Antibody swaps against a DUF6457 domain-containing protein

The target is a DUF6457 domain-containing protein from Beutenbergiaceae; the chain used here may be only one domain of it. The binder is an antibody Fv, and both of its chains are numbered sequentially from their first residue. Every structure here is modelled, and every effect on binding is read from a computed interface score, not from an experiment.

Target sequence: MTDQQRPAHHLPPADLLPWSDAVAELYRLPERFDETELGLVLDVARDVSKGVARPAAPVSTFLLGVAIGRGLADGSIDAEDRTSGLAHLARQVQAAALAVPLADAGPVAEEAGA

Starting design, heavy and light chains: VH: QVQLQESGPGLVAPSQSLSITCTVSGFSLTKYVVNWVRQPPGKGLEWLGMIGANGDTAYNSALKSRLSISKDNSKSQVFLKMNSLHTDDTARYYCARGYNNSIKYWGQGTTLTVSS VL: DIVLTQSPASLSASVGETVTITCRASGNILGNIAWYQQKQGKSPQLLVYYADVLADGVPSRFSGSGSGTQYSLKINSLQPDDFGSYYCQHFYIPPFTFGGGTKLEIK

A model of the two together, with the target as the first chain:
């Protein structure tokens, strides 16, 4: 599908679950993330891309992953309510991105992820 | 059912040391943070410190030279030790389990009186 | 250390009134604040965490709000059971200090 036939938007979070599970298996991670959690990560990427710069999005989501991992390891994030901890951390980054004085959206010529 | 219970000496003389044991049930110390909090009679809550699931500790800045928190995961026990007691250390002492950057499960507390 | 300044220190109100308790942090705590209720002779009880998430079993007339350095606990339609002491606490950077408390008394 060319640019008119395919949406220029993000895949729905559910469509990413097989990829997310495959990466978790590759790294031997016991954690699996559901549609809601993947949606939170994608929302961070979108808001950081818009509010800061497109390349800042993968940096921000990487650091979010590190923060979640540390919280689960030290017990500050409740493993049985991990989604609340993730939502809280995501909201912090999103609020920071929206407070940045009007950063341009990145160049449209950059390759968009799936 | 998550439960925490503090056990301490009740009455201690000034300059001596406090040792309080928190016995927990219904959760693993390898997965949750335990906090120590005290409350002097008629006064507010004061955070003393914590021990994380991985054993990392943090302490109240004003008290850290006198505090030590440790645990025995296999016995489900957390320990608070405080040296060089003053009468100002008279309070009810709580251990409490963390929950998503808050404290949800509290023991009933044990009273320490520091008096001659 | 981050200091929480809680106000008012005491408050008198009637059943059915709406009250707001505030907590100001000396630095940005990024919504890492919890609110507790303590009835006389009892252990504290969690009301709100992450600034605005209501703990399980807490009536919906309680709500938390705020961001940055300014946070509030609102109690709509006070009930007799709501009288007691209230505390905020941050969980941003240790030490995880409490506010000074607010005594809520029946008028």
């Amino acid at each position: 599908m060319t640019d008119q036939q395919r949406p220029a938007h993000h895949l729905p979070p559910a469509d990413l679950l097989p990829w997310s599970d495959a990466v978790a298996e590759l790294y031997r991670l016991p954690e699996r993330f559901d549609e809601t959690e993947l949606g939170l990560v994608l929302d961070v990427a979108r808001d950081v891309s818009k509010g800061v710069a497109r390349p800042a999005a993968p940096v921000s989501t990487f650091l979010l992953g590190v923060a979640i991992g540390r919280g689960l390891a030290d017990g500050s994030i409740d493993a049985e309510d991990r989604t609340s901890g993730l939502a809280h951390l995501a909201r912090q980054v999103q609020a920071a991105a929206l407070a940045v004085p009007l950063a341009d959206a990145g160049p449209v010529a950059e390759e968009a992820g799936a | 059912q998550v439960q925490l219970q503090e056990s301490g000496p009740g009455l201690v003389a000034p300059s001596q040391s406090l040792s309080i044991t928190c016995t927990v049930s219904g959760f693993s110390l390898t997965k949750y943070v335990v906090n120590w909090v005290r409350q002097p009679p008629g006064k507010g809550l004061e955070w003393l410190g914590m021990i994380g699931a991985n054993g990392d500790t943090a302490y109240n800045s004003a008290l850290k030279s006198r505090l030590s928190i440790s645990k025995d995961n296999s016995k489900s026990q957390v320990f608070l030790k405080m040296n060089s007691l003053h009468t100002d250390d008279t309070a009810r002492y709580y251990c409490a389990r963390g929950y998503n950057n808050s404290i949800k499960y509290w023991g009933q507390g044990t009273t320490l009186t520091v008096s001659s | 250390d981050i200091v929480l300044t809680q106000s008012p220190a005491s408050l008198s109100a009637s059943v059915g009134e709406t009250v707001t308790i505030t907590c100001r942090a000396s630095g940005n705590i990024l919504g890492n604040i919890a609110w507790y209720q303590q009835k006389q002779g009892k252990s504290p009880q969690l009301l709100v965490y992450y600034a605005d998430v209501l703990a399980d079993g807490v009536p919906s007339r309680f709500s938390g709000s705020g961001s940055g350095t300014q946070y509030s606990l609102k109690i709509n339609s006070l009930q007799p059971d709501d009288f007691g002491s209230y505390y905020c606490q941050h969980f941003y950077i240790p030490p995880f200090t409490f506010g000074g408390g607010t005594k809520l008394e029946i008028k």

The site on the target combines helical residues (A73, D74, S84, G85, H88, R91, Q92) with a loop running from G75 to D81. It is rich in acid, with D74, D78, E80 and D81, while R91 supplies a positive charge. In the starting design, the heavy chain covers the loop and D74: R97 forms a salt bridge with target D78, and Y99 and N100 hydrogen-bond to D81. The light chain covers the helical side: N32 meets H88, Y50 lies against S84, G85 and H88, and D52 pairs with R91.

1. The first variant carries heavy Y32F in CDR-H1 and light Y50P in CDR-L2. It is predicted to bind worse, so the starting design remains the working design. Y32 makes only slight contact with target G75, D78 and E80, whereas Y50 packs against S84, G85 and H88. The variant's pose is too uncertain to show what replaces them. One plausible reason is that proline lacks the broad aromatic ring Y50 lays on this surface.

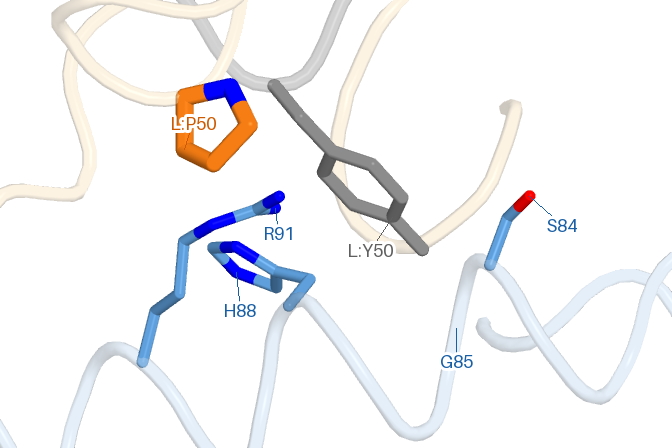
Light Y50P near target S84, G85, H88 and R91, with the old side chain in gray, the new one in orange and the target in blue. Throughout, dashed lines are the polar contacts of just the one model drawn; a bond that most other predictions lack is treated as absent in the text.

2. Next come two light-chain swaps in CDR-L2, Y50N and D52E. The variant is predicted to bind far worse and is set aside. In the working design, Y50 packs on target S84, G85 and H88 while D52 forms a salt bridge with R91. No dependable contacts can be read for the replacements. Glutamate keeps the negative charge, so the loss of the aromatic ring at 50 may matter more, though the swaps are not separated.

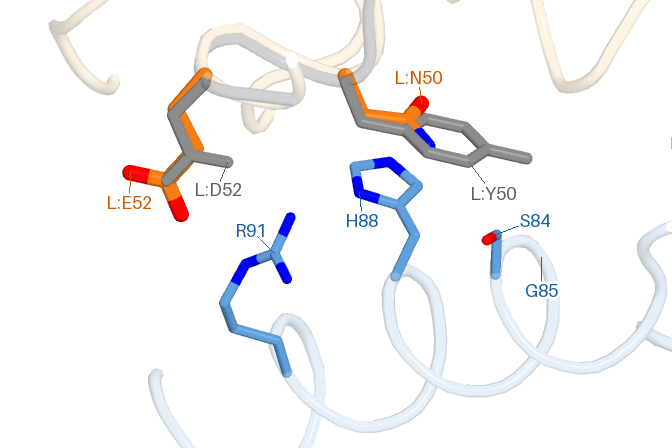
Light Y50N and D52E beside target S84, G85, H88 and R91.

3. This variant combines heavy Y32K with light Y50L and D52N. Predicted binding is again far worse, and the working design is unchanged. The swaps affect the slight heavy-chain contact near G75, D78 and E80, the tyrosine packing on S84, G85 and H88, and the salt bridge to R91. The model gives no reliable new arrangement. Asparagine is neutral and cannot keep that salt bridge, which probably contributes.

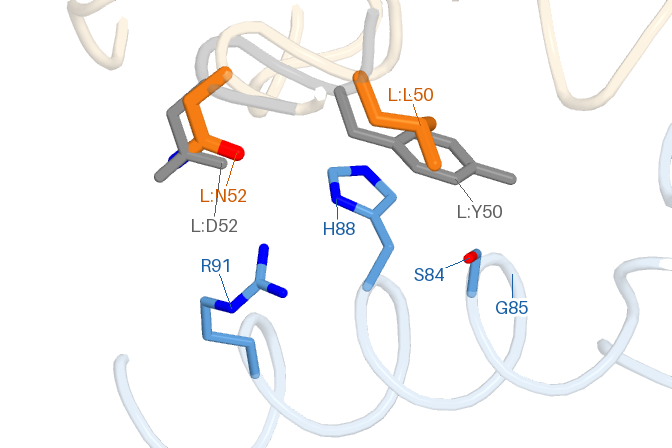
Light Y50L and D52N beside target S84, G85, H88 and R91.

4. Here the swaps are heavy G52Y in CDR-H2 and light N32D in CDR-L1. The variant is predicted to bind better, and both swaps are carried forward. G52 has only marginal contact with target D74; Y52 packs against it. N32 hydrogen-bonds to H88 and packs on it, while D32 hydrogen-bonds to both H88 and Q92. The larger side chain at 52 and the wider polar contact at 32 may both help, but their shares are unknown.

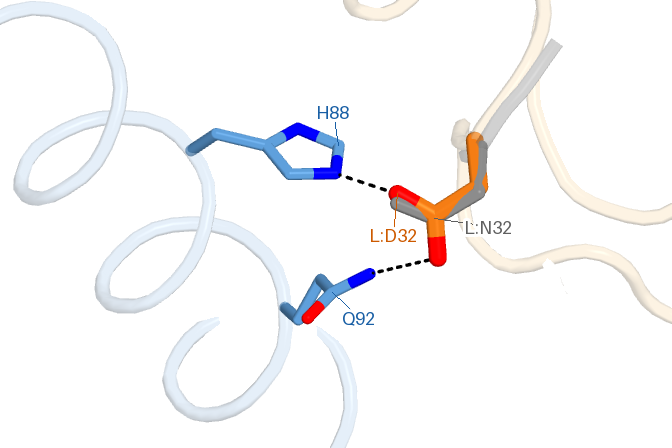
Light N32D with target H88 and Q92.

5. Heavy Y52R and light Y50Q are the next pair. This variant is predicted to bind far worse, and Y52 and Y50 stay. Y52 packs on target D74, and Y50 on S84, G85 and H88; neither replacement has a trustworthy placement. Arginine's positive charge might be expected to suit D74, so the contacts do not explain the size of the drop.

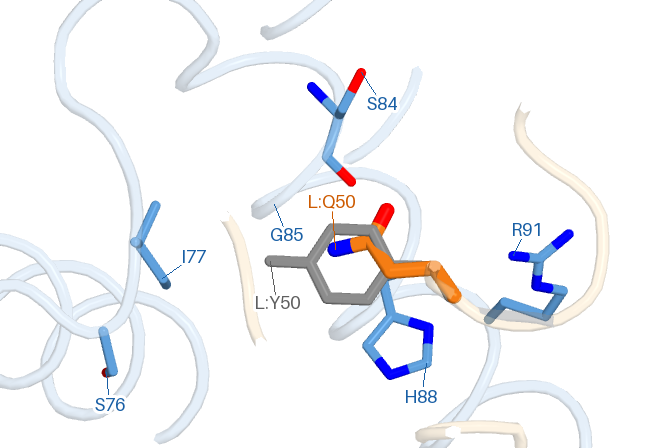
Light Y50Q, with the variant laid onto the earlier design's pose, near target S76, I77, S84, G85, H88 and R91.

6. Two neighbours in CDR-H1 change together: heavy Y32H and heavy V33I. Predicted binding improves, and the working design takes up both. H32 keeps only a slight contact with target D78, losing the one with G75. V33 packs on G75 alone, whereas I33 packs on G75 and S76, as might be expected from a somewhat larger hydrophobic side chain. The gain comes despite the loss of a backbone hydrogen bond between heavy N101 and S76.

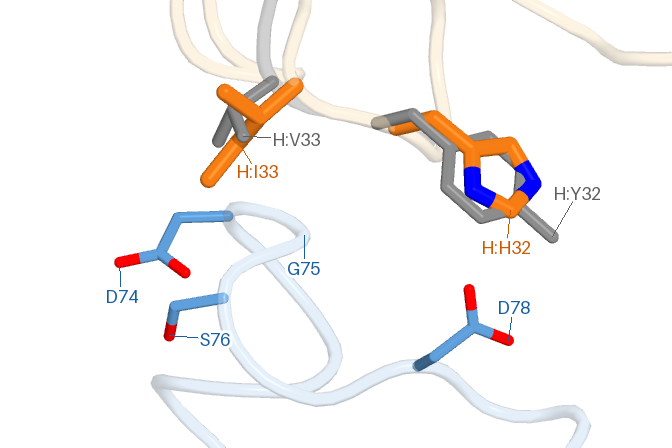
Heavy V33I and Y32H with target D74, G75, S76 and D78.

7. The swaps are heavy N101T in CDR-H3 and light G31P in CDR-L1. The variant is predicted to bind far worse, and neither swap is kept. Beforehand, N101 only grazes target S76 and G31 only grazes H88. With so little contact to lose, and no clear pose for the variant, the contacts leave the large drop unexplained.

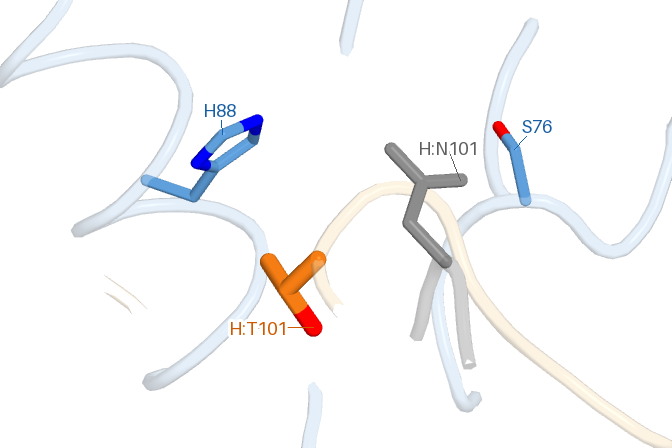
Heavy N101T with target S76 and H88.

8. Heavy N100S is paired with light G31Q. The result is a far worse predicted binder, and the working design stands. The N100 side chain hydrogen-bonds to the backbone of target D78 and D81 and also to the D81 side chain; G31 has only a faint contact with H88. The variant's contacts cannot be read with confidence. Serine is shorter than asparagine and lacks its amide, so it may not sustain the same set of hydrogen bonds.

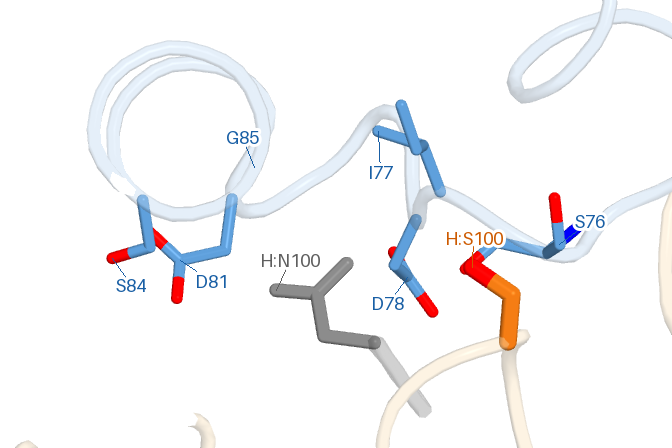
Heavy N100S, with the variant laid onto the earlier design's pose, near target S76, I77, D78, D81, S84 and G85.

9. Light Y50P and light D52E are tried together. The variant is predicted to bind worse and is not adopted. This time the pose is readable: P50 packs only on target H88, losing S84 and G85, and E52 has just a weak contact with R91 where D52 forms a salt bridge. Heavy N101 gains contacts with S76, but the N100 hydrogen bond to D81 and the light L30 backbone bond to Q92 disappear. The smaller surface at 50 is a likely contributor.

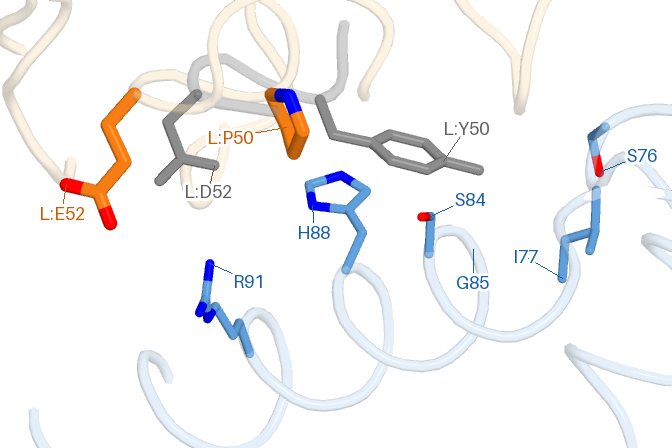
Light Y50P and D52E near target S76, I77, S84, G85, H88 and R91.

10. Three consecutive CDR-H3 residues change: heavy Y99H, N100H and N101L. Predicted binding is worse, and all three revert. Y99 packs on target D78 and D81 and hydrogen-bonds to D81; H99 merely brushes D78. H100 packs on I77, D78 and D81 but keeps only a hydrogen bond to the D81 backbone, and L101 adds nothing clear at S76. Light Y49 also loses its hydrogen bond to D81. The added packing probably does not repay the lost polar contacts.

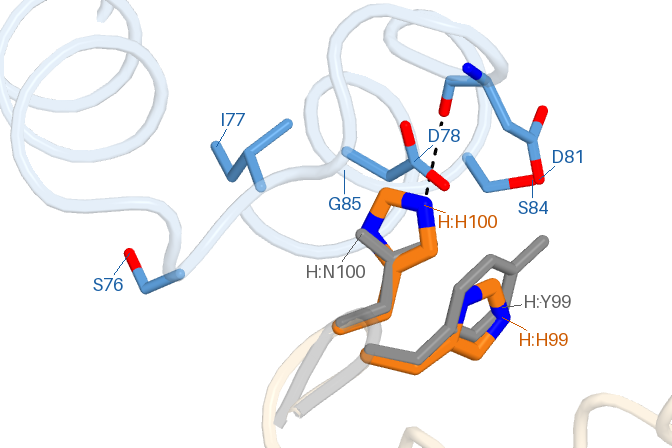
Heavy N100H and Y99H, with the old binder laid onto the new pose, near target S76, I77, D78, D81, S84 and G85.

11. Heavy D56R in CDR-H2 joins heavy Y99H. The variant is predicted to bind better and becomes the working design. D56 has no steady contact with the target; R56 forms a salt bridge with D74, although it also sits near the like-charged R70. H99 packs on D78 and D81 and hydrogen-bonds to both. Replacing a negative charge with a positive one beside D74 is a reasonable explanation, but the part played by H99 is not isolated.

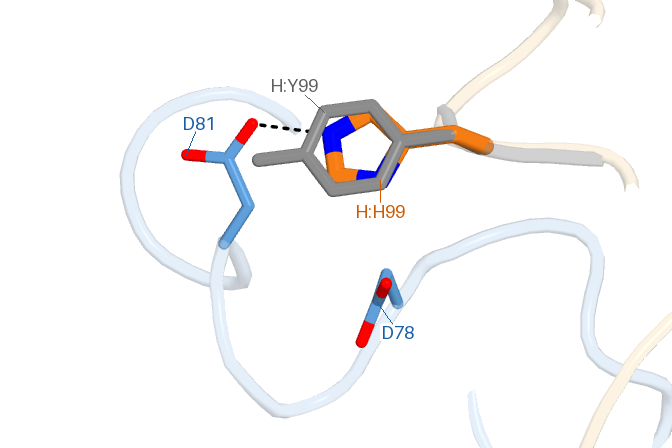
Heavy Y99H with target D78 and D81.

12. On the light chain, G31V is combined with Y49W, a framework position. The variant is predicted to bind far worse, so G31 and Y49 remain. V31 packs on target R91, and W49 packs on S84 but gives up the hydrogen bond Y49 makes to D81. D32 gains packing on H88, and the Y50 backbone gains a hydrogen bond to R91. Tryptophan lacks tyrosine's hydroxyl, which may explain the lost bond, yet the contacts alone hardly account for so large a drop.

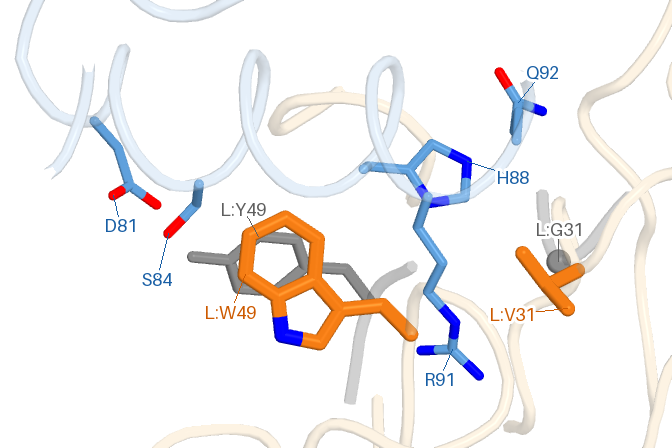
Light Y49W and G31V with target D81, S84, H88, R91 and Q92.

13. This variant has heavy G98S in CDR-H3, light L30H in CDR-L1 and light F91Y in CDR-L3. It is predicted to bind better, and all three swaps are carried forward. S98 lies close to target D78 with only slight contact, H30 keeps the backbone hydrogen bond and packing that L30 has with Q92, and Y91 has no steady contact. Heavy N100 and N101 gain backbone hydrogen bonds to D78 and S76, while H99 loses its contacts with D78. The firmer N100 and N101 contacts may account for the gain, but no single swap can be credited.

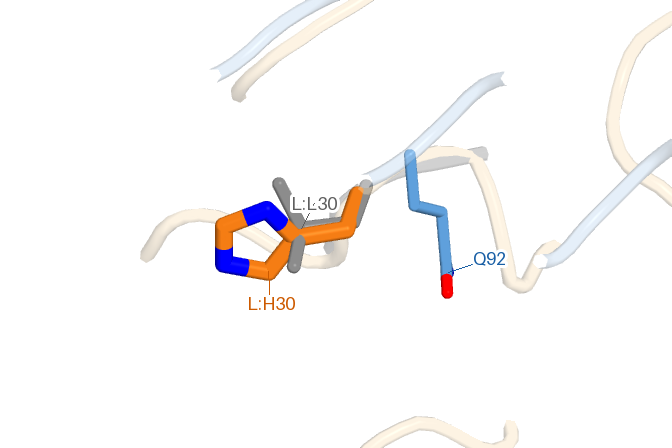
Light L30H with target Q92.

14. Light D32F and light Y50Q go in together. Predicted binding is far worse, and the working design keeps D32 and Y50. F32 packs on target H88, L89 and Q92 but loses the hydrogen bonds D32 makes to H88 and Q92. Q50 packs on H88 alone, without S84, G85 or the backbone bond to R91. Light Y49 also loses D81, while H99 regains D78. Phenylalanine's side chain cannot replace aspartate's hydrogen bonds, a probable part of the cost.

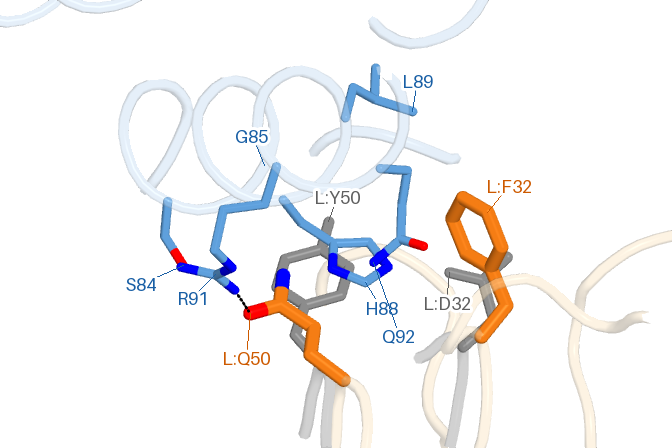
Light Y50Q and D32F with target S84, G85, H88, L89, R91 and Q92.

15. CDR-H3 takes three swaps: heavy R97W, S98N and N100Y. The variant is predicted to bind far worse and is dropped. R97 forms salt bridges with target D78 and E80, S98 touches D78 lightly, and N100 hydrogen-bonds to D78 and D81. None of the new side chains settles into a dependable position. Tryptophan carries no charge to pair with the acids, which likely hurts, though the three effects cannot be separated.

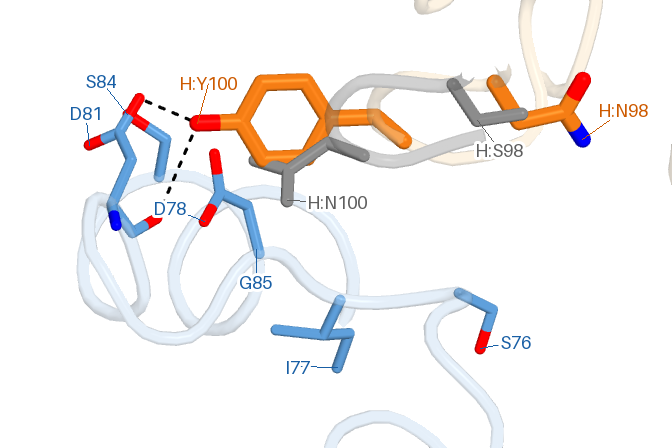
Heavy N100Y and S98N near target S76, I77, D78, D81, S84 and G85.

16. The last variant has heavy I33H, heavy Y52H and light D32T. It is predicted to bind far worse, and the working design is kept. I33 packs on target G75 and S76, Y52 packs on D74, and D32 hydrogen-bonds to H88 and Q92. The variant offers no reliable view of their replacements. Histidine is more polar than isoleucine and may suit the G75 and S76 contact less well.

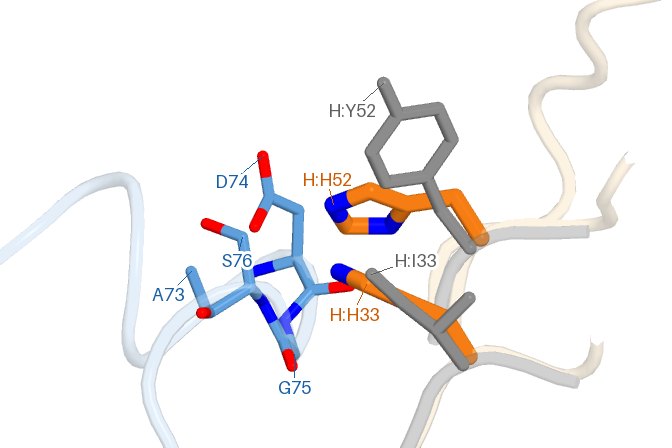
Heavy I33H and Y52H, with the variant laid onto the earlier design's pose, near target A73, D74, G75 and S76.

The variant from trial 13 is therefore the best of the run, and it is predicted to bind far better than the starting design. It carries heavy Y32H, V33I, G52Y, D56R, G98S and Y99H, with light L30H, N32D and F91Y.

Final design, heavy and light chains: VH: QVQLQESGPGLVAPSQSLSITCTVSGFSLTKHIVNWVRQPPGKGLEWLGMIYANGRTAYNSALKSRLSISKDNSKSQVFLKMNSLHTDDTARYYCARSHNNSIKYWGQGTTLTVSS VL: DIVLTQSPASLSASVGETVTITCRASGNIHGDIAWYQQKQGKSPQLLVYYADVLADGVPSRFSGSGSGTQYSLKINSLQPDDFGSYYCQHYYIPPFTFGGGTKLEIK

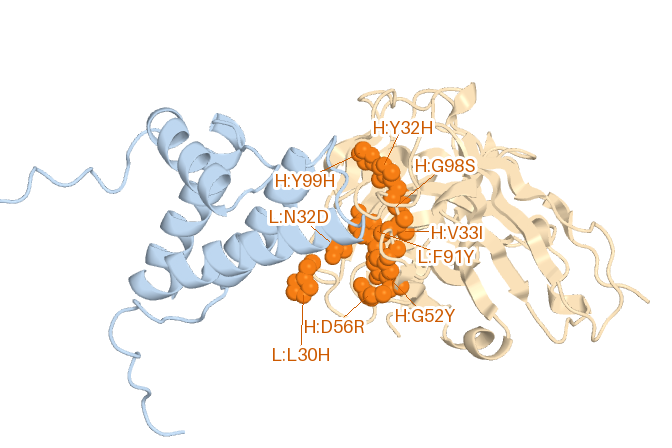
The whole final complex, with the target in pale blue, the binder in pale orange and the side chains that differ from the start as orange spheres.

What this target wants, as far as the predictions show, is polar and positively charged heavy-chain residues over its acidic loop, and an aromatic and acidic light-chain patch on its helical side. On the heavy chain, the predictions favor R97 for pairing with target D78 and E80, and N100 for hydrogen bonding to D78 and D81; serine, histidine and tyrosine at 100 all appear in losing variants. Isoleucine at 33 suits G75 and S76, and tyrosine at 52 suits D74. Arginine at 56 arrives with a gain, but its salt bridge is not among the final design's confident contacts, so its value is less certain. Histidine at 99 appears in both a losing and a winning variant, so its effect seems to depend on its neighbours.

On the light chain, keep Y50 for S84, G85 and H88: proline, asparagine, leucine and glutamine all accompany losses. Keep D52 for R91, since even glutamate fares poorly, though always alongside a change at 50. Aspartate at 32 serves H88 and Q92, and Y49 reaches D81. Avoid replacing G31, where every swap tried accompanies a large loss. Most of these swaps were made in combination, so they are best treated as well-founded suspicions until each is tested alone.